Researcher: The target is an FBD domain-containing protein from Prunus: MPPPLNNVCSLDLRIGNVVDELVPAMVSLFRGMPNLCNMLINTKPPLDDPKSNTSGFNTGYWKMQNLAFINQLKDVTIKLFDGSNGVELVRYMLECAQNLEKMLIICLPQNLDDNMRRLDESKKISRATVLFHESRDFLL

The starting binder is a nanobody: QVQLVESGGGLVRTGGSLRLSCAASGSTVDFAYAKWYRQAPGLQREWIATIFSTGSTEYASSVEGRFTGSRENEETVYLYLNNLEPEDTAVYYCEVLDVNTGRTYWGQGTQVTVSS

Structure prediction before any mutation:
């Protein structure tokens, strides 16, 4: 097991869409950063294989991982694309990060209303200021 | 009401450097991001950089490696322009998304002119 990165407070994770294959790797990465407090998950428009699944993991999966960083997390920015893996990660953060102060959720215009609806109950649990913002700056 | 003022533009020679600033003032200055754009005469406005409240940055490929964005404090962000070329001549604008209002605000722009 690689040693934890105890000095890391901020993470800028530049990935494509949150596909099923990526979720276990993200868990492993976050487990190695127990003091993480600032996070940017900056996905680019996917060049995904059309067969890639993006909805295989729910919020319960994240809760089962018992990740220590969740107690330190304060500021999150995340770009969401199609599928529910990203939304379920956001739901986990809103429901479990007791010290969360700010959450910026950047969505595709066509997904904005659905994502707002899917996160409405979790948003009420969090004390954070939560902003939904549609993306106008997608580059292929 | 949030007021944005860009400054630091001017005339420089090819290969020169400038530091642009964007200062936000008003009752609340808790930005979710600050973005830099530029617009050359006769061209469309071009996104060039984003500085997030986390301190992380993004850059357009046209400026990556030459321009560096940073956050000075809750009210001020910078854009360092290095190795300037005549094609960098443009009016540079900042845009801020304010966490408290959920609205974006723009500055008036600052002119950068690069001479050969």
């Amino acid at each position: 097991m690689p040693p934890p990165l105890n000095n890391v407070c901020s993470l800028d994770l530049r990935i494509g869409n949150v596909v099923d294959e990526l979720v276990p790797a993200m868990v492993s990465l976050f487990r190695g950063m127990p003091n993480l407090c600032n996070m940017l998950i900056n996905t680019k428009p996917p060049l995904d294989d059309p067969k890639s699944n993006t909805s295989g993991f729910n919020t319960g999966y994240w809760k089962m991982q018992n990740l220590a960083f969740i107690n330190q997390l304060k500021d999150v920015t995340i770009k969401l694309f199609d599928g529910s893996n990203g939304v379920e990660l956001v739901r986990y953060m809103l429901e479990c990060a007791q010290n969360l102060e700010k959450m910026l959720i950047i969505c595709l215009p066509q997904n904005l209303d659905d994502n707002m609806r899917r996160l409405d109950e979790s948003k009420k649990i969090s004390r954070a200021t939560v902003l939904f913002h549609e993306s106008r700056d997608f580059l292929l | 009401q949030v007021q944005l003022v860009e400054s630091g533009g001017g005339l420089v020679r090819t290969g020169g450097s400038l530091r642009l600033s964007c200062a936000a003032s008003g009752s609340t200055v808790d930005f979710a991001y600050a973005k830099w754009y530029r617009q050359a005469p006769g061209l469309q406005r071009e996104w060039i950089a984003t500085i997030f409240s986390t301190g992380s940055t993004e850059y357009a490929s046209s400026v990556e490696g030459r321009f560096t964005g940073s956050r000075e404090n809750e009210e001020t962000v910078y854009l360092y322009l290095n190795n300037l070329e005549p094609e960098d001549t443009a009016v540079y604008y900042c845009e801020v998304l304010d966490v408290n209002t959920g609205r974006t605000y723009w500055g008036q722009g600052t002119q950068v002119t690069v001479s050969s």

How does it sit on the target?

Modeller: It has no reliably predicted placement. All structures and binding outcomes here are computed, and none is measured experimentally. Numbering is sequential along each chain, without an antibody numbering scheme.

Researcher: What does changing the binder's lysine 35 to histidine, in CDR1, do?

Modeller: Predicted affinity falls. Histidine is shorter and mostly uncharged, but neither version docks convincingly, so contacts cannot explain why.

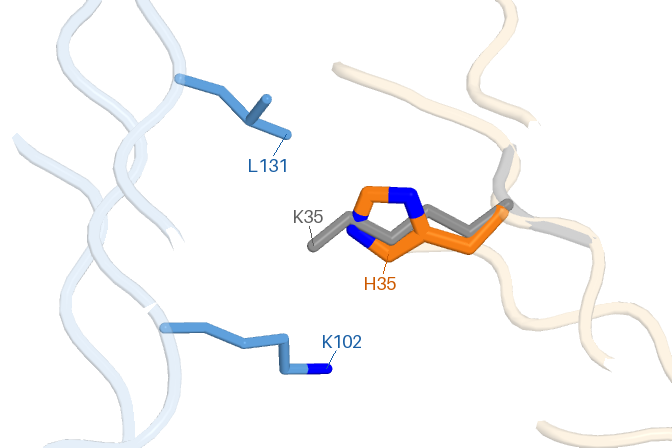
Lysine 35 to histidine, overlaid near target Lys102 and Leu131, with the old side chain gray, the new orange and target residues blue. Throughout, dashed lines are the polar contacts of just the one model drawn; some don't hold up in repeat predictions, and the text doesn't count them.

Researcher: And serine 53 to asparagine, in CDR2?

Modeller: It is expected to hurt. A hydroxyl gives way to a larger amide, and the placement remains uncertain.

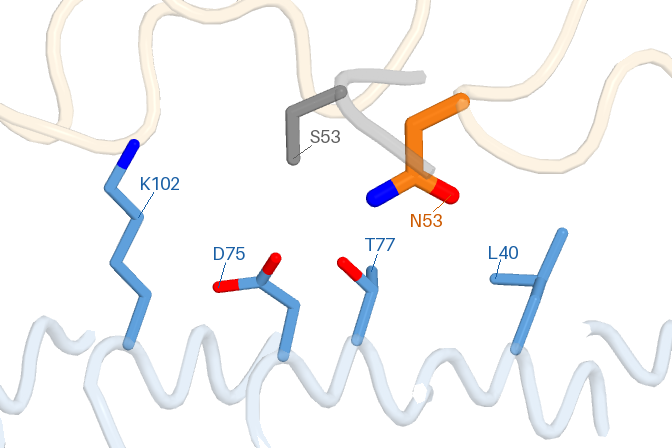
Serine 53 to asparagine, near target Asp75, Thr77 and Lys102.

Researcher: What about glutamate 58 to glutamine in CDR2, with leucine 97 to tryptophan in CDR3?

Modeller: The pair is predicted to be deleterious. It removes a charge and adds bulk, with no dependable interface to show which matters.

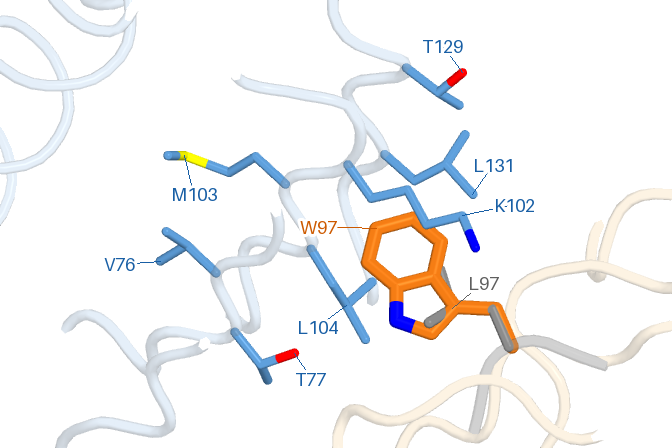
Leucine 97 to tryptophan, overlaid near target Lys102, Leu104 and Leu131.

Researcher: Threonine 54 to tyrosine in CDR2, with leucine 97 to valine?

Modeller: This step is predicted to weaken binding. Adding a ring to one loop while shortening a side chain in another leaves the docking unresolved.

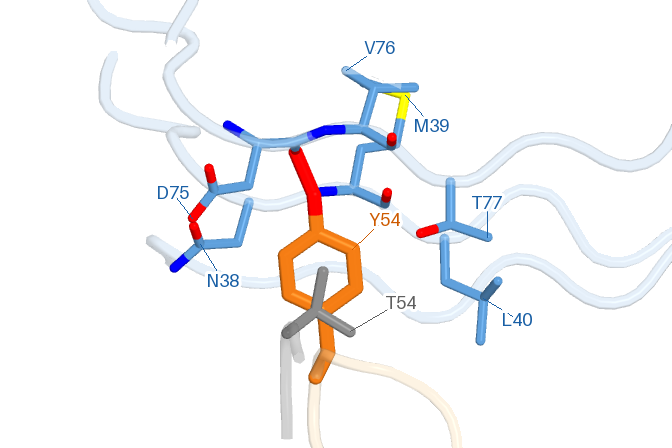
Threonine 54 to tyrosine, near target Asn38, Leu40 and Thr77.

Researcher: How does aspartate 30 to glutamine, in CDR1, fare?

Modeller: Predicted affinity falls. The longer, neutral side chain brings no trustworthy contacts to interpret.

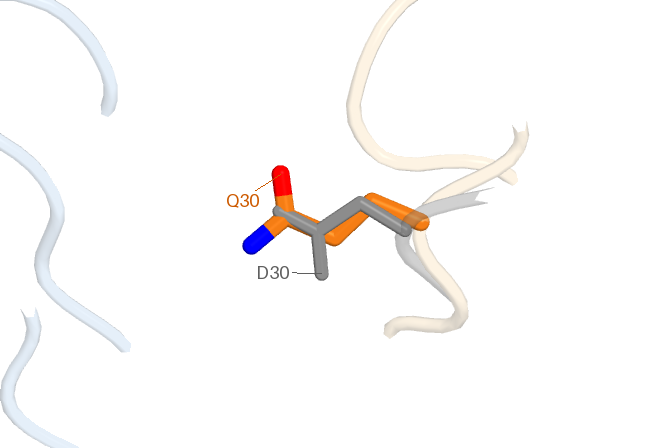
Aspartate 30 to glutamine, overlaid, with no target residue close enough to draw.

Researcher: And aspartate 30 to threonine?

Modeller: That is also expected to hurt, again without a settled placement. The starting design remains the baseline.

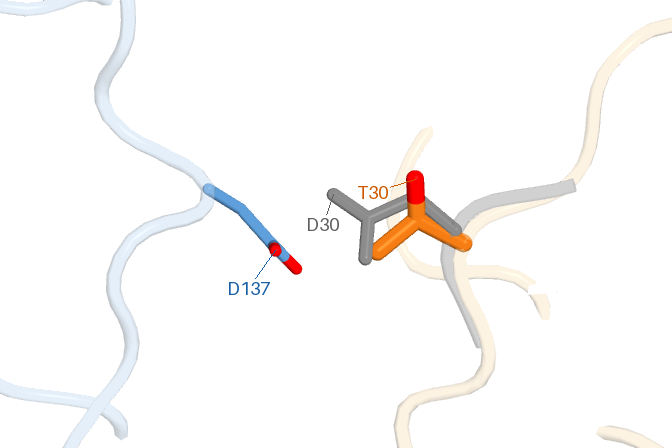
Aspartate 30 to threonine, overlaid near target Asp137.

Researcher: What happens with tyrosine 33 to leucine, in CDR1?

Modeller: Predicted affinity rises sharply, and this becomes the baseline. The nanobody now adopts a defined position, with Leu33 against His133 on a target strand. The smaller aliphatic side chain may fit where tyrosine's ring cannot.

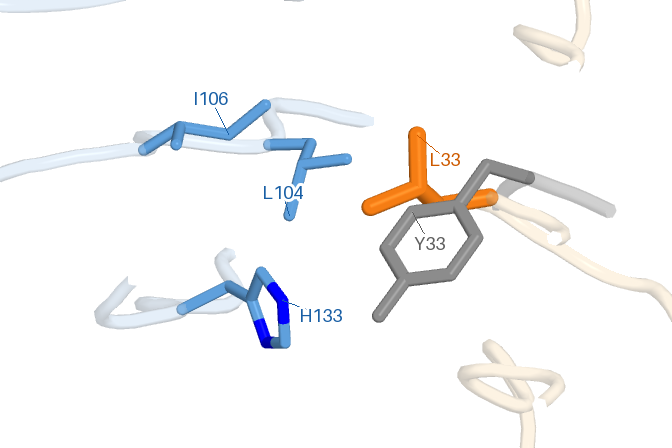
Tyrosine 33 to leucine, near target Leu104, Ile106 and His133.

Researcher: From there, serine 53 to tryptophan?

Modeller: It is predicted to be damaging, so serine stays. Ser53 only grazes target Thr77, whereas tryptophan rests against target Asp75 and Lys102. Meanwhile, binder Leu97 loses its packing with target Leu131, suggesting that accommodating the ring costs a more useful hydrophobic contact.

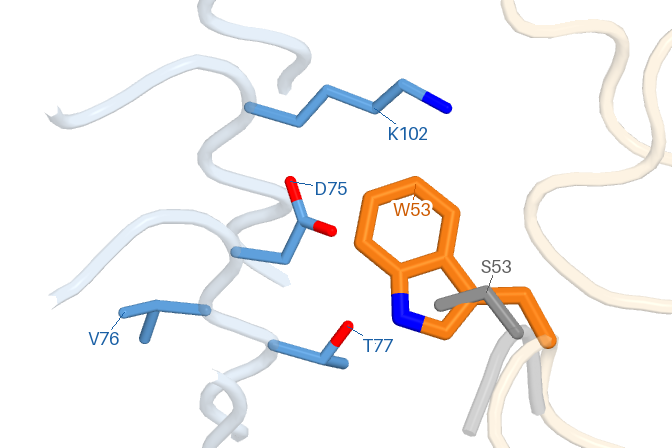
Serine 53 to tryptophan, near target Asp75, Thr77 and Lys102.

Researcher: Glutamate 95 to leucine with glycine 102 to serine, both in CDR3?

Modeller: Together they are predicted to be beneficial, and both carry forward. Position 95 has no lasting target contact either way. Gly102 brushes target Leu131, and serine brushes Thr129 as well. Elsewhere, binder Leu33 gains target Leu104 and Ile106, and framework Trp47 gains target Leu140, while binder Phe52 loses target Lys79. The benefit may therefore come indirectly, through better hydrophobic packing, but neither substitution can be credited alone.

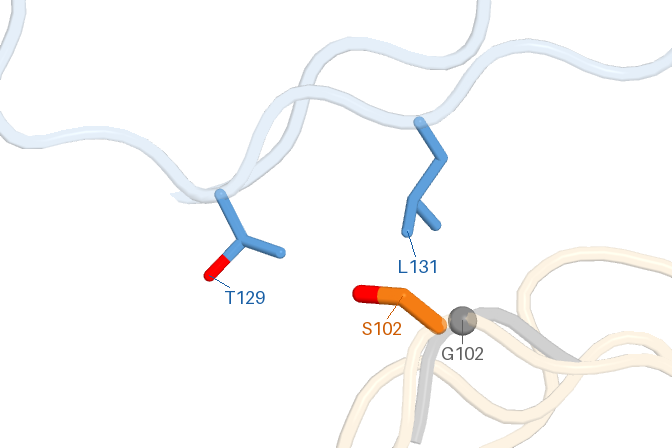
Glycine 102 to serine, near target Thr129 and Leu131.

Researcher: What does lysine 35 to histidine do on this baseline?

Modeller: It is predicted to strengthen binding and is kept. Lysine lies against target His133, hydrogen-bonds to it and Ser135, and forms a salt bridge with Asp137. Histidine retains only the His133 hydrogen bond, but adds packing with target Phe138. Binder Trp47, Thr50 and Phe52 also gather around Phe138, with Trp47 leaving Leu140. This largely aromatic cluster plausibly outweighs the salt bridge. The same substitution is expected to hurt the starting design, so its value depends on its surroundings.

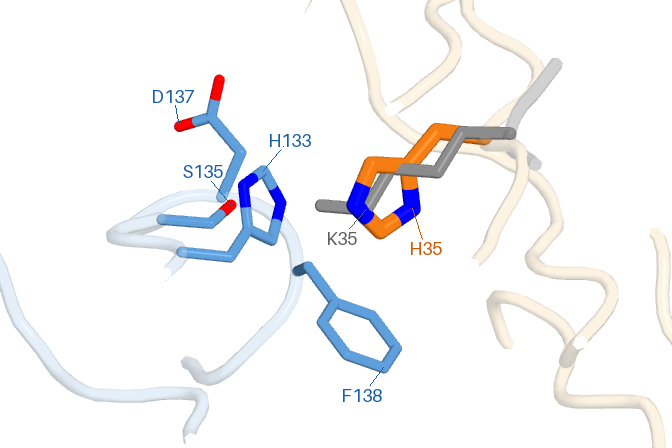
Lysine 35 to histidine, near target His133, Ser135, Asp137 and Phe138.

Researcher: What about aspartate 30 to serine?

Modeller: It is predicted to be neutral, and the baseline keeps aspartate. Serine loses a glancing contact with target Lys102, which apparently contributes little.

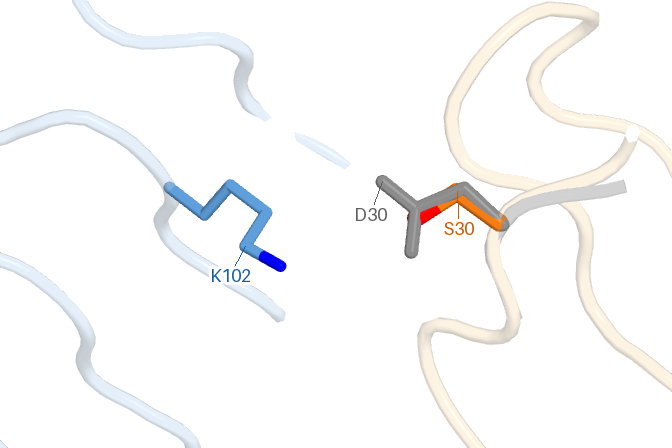
Aspartate 30 to serine, near target Lys102.

Researcher: Histidine 35 to phenylalanine, with leucine 97 to tyrosine?

Modeller: Predicted affinity falls steeply, and the docking becomes uncertain. Phenylalanine cannot make histidine's hydrogen bond to target His133, and tyrosine may crowd the space Leu97 fills against target Leu104, Leu131 and His133. Either could be responsible.

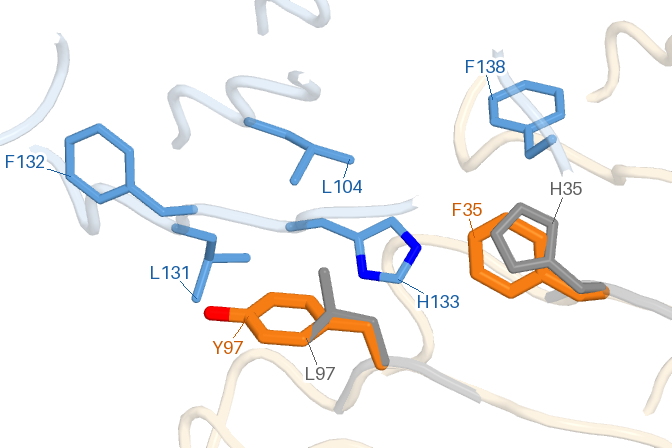
Histidine 35 to phenylalanine and leucine 97 to tyrosine, overlaid on the baseline pose near target Leu131, His133 and Phe138.

Researcher: Leucine 97 to isoleucine, with serine 102 to lysine?

Modeller: This step is predicted to be highly deleterious, leaving no reliable placement. Isoleucine branches nearer the backbone and may fit leucine's hydrophobic patch poorly. Lysine puts a long, charged chain where serine skims target Leu131. Their effects cannot be separated.

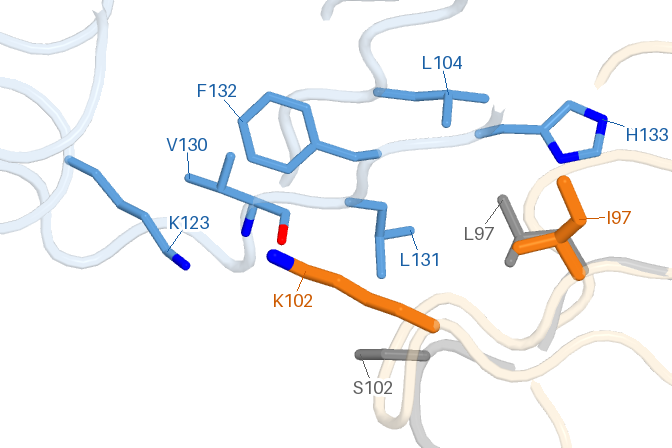
Leucine 97 to isoleucine and serine 102 to lysine, overlaid on the baseline pose near target Leu104, Leu131 and His133.

Researcher: Leucine 33 to glycine, with phenylalanine 52 to tryptophan in CDR2?

Modeller: The pair is expected to hurt badly, and the nanobody sits differently. Glycine loses leucine's contacts with target Leu104 and His133, while position 52 moves from target Leu40, Thr77 and Phe138 to Leu139 and Leu140. Removing one anchor while enlarging another probably spoils the fit.

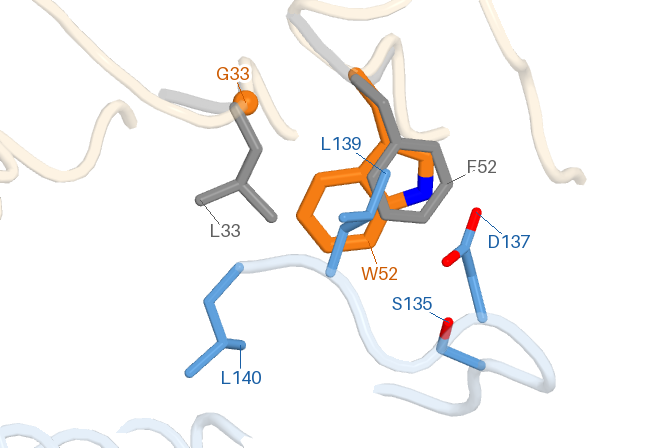
Leucine 33 to glycine and phenylalanine 52 to tryptophan, overlaid near target Leu139 and Leu140.

Researcher: Phenylalanine 52 to arginine, with serine 53 to aspartate?

Modeller: This is predicted to weaken binding greatly, with no clear docking. Arginine puts charge into phenylalanine's largely nonpolar site, a plausible cause. Aspartate, replacing a serine that lightly touches target Lys102, may also contribute.

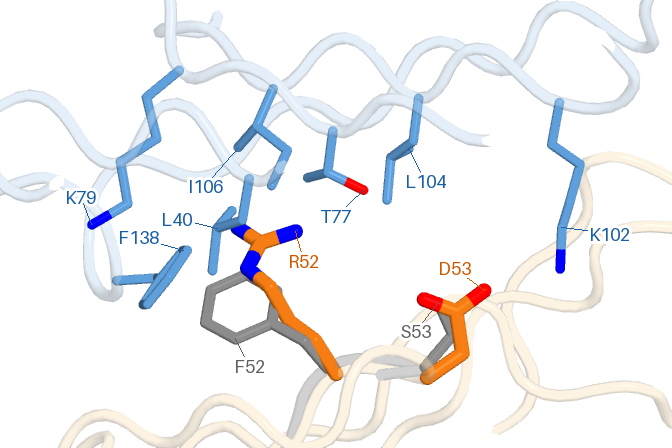
Phenylalanine 52 to arginine and serine 53 to aspartate, overlaid on the baseline pose near target Leu40, Thr77, Lys102 and Phe138.

Researcher: Which design comes out best overall?

Modeller: The one combining tyrosine 33 to leucine, lysine 35 to histidine, glutamate 95 to leucine and glycine 102 to serine. Its interface is confidently modelled, and its predicted binding is far stronger than the starting design's.

Its sequence is: QVQLVESGGGLVRTGGSLRLSCAASGSTVDFALAHWYRQAPGLQREWIATIFSTGSTEYASSVEGRFTGSRENEETVYLYLNNLEPEDTAVYYCLVLDVNTSRTYWGQGTQVTVSS

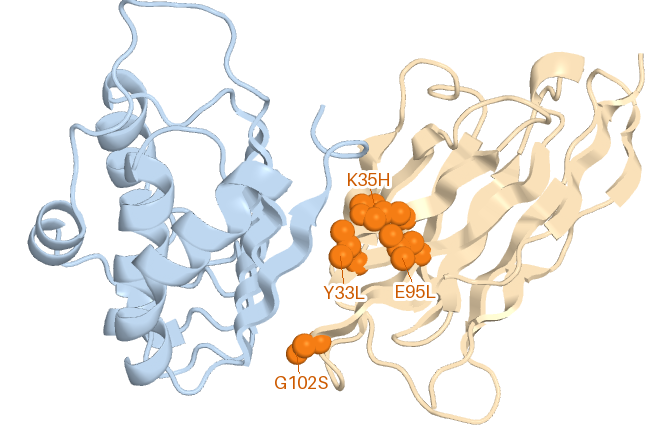
The whole final complex, with the target pale blue, the binder pale orange and the substituted side chains as orange spheres.

Researcher: What does this target want from a binder?

Modeller: The predictions favor close hydrophobic packing across its strands and around its loop residue Phe138. Binder leucines at 33 and 97 cover target Leu104 and His133, with Leu97 also reaching Leu131. Binder His35 hydrogen-bonds to target His133 and joins Trp47, Thr50 and Phe52 around Phe138.

Polar CDR2 contacts complete the modelled site: Ser56 hydrogen-bonds to target Asp12, Thr57 makes a backbone hydrogen bond to target Arg14, and Glu58 pairs with target Asn42 and Lys79.

In the binder, the predictions also favor a small serine at 53, and Leu95 together with Ser102. They disfavor tyrosine at 33 and bulk at 53. Judging only from paired substitutions, they also argue against glycine at 33, losing the hydrogen bond at 35, enlarging or charging 52, and replacing Leu97.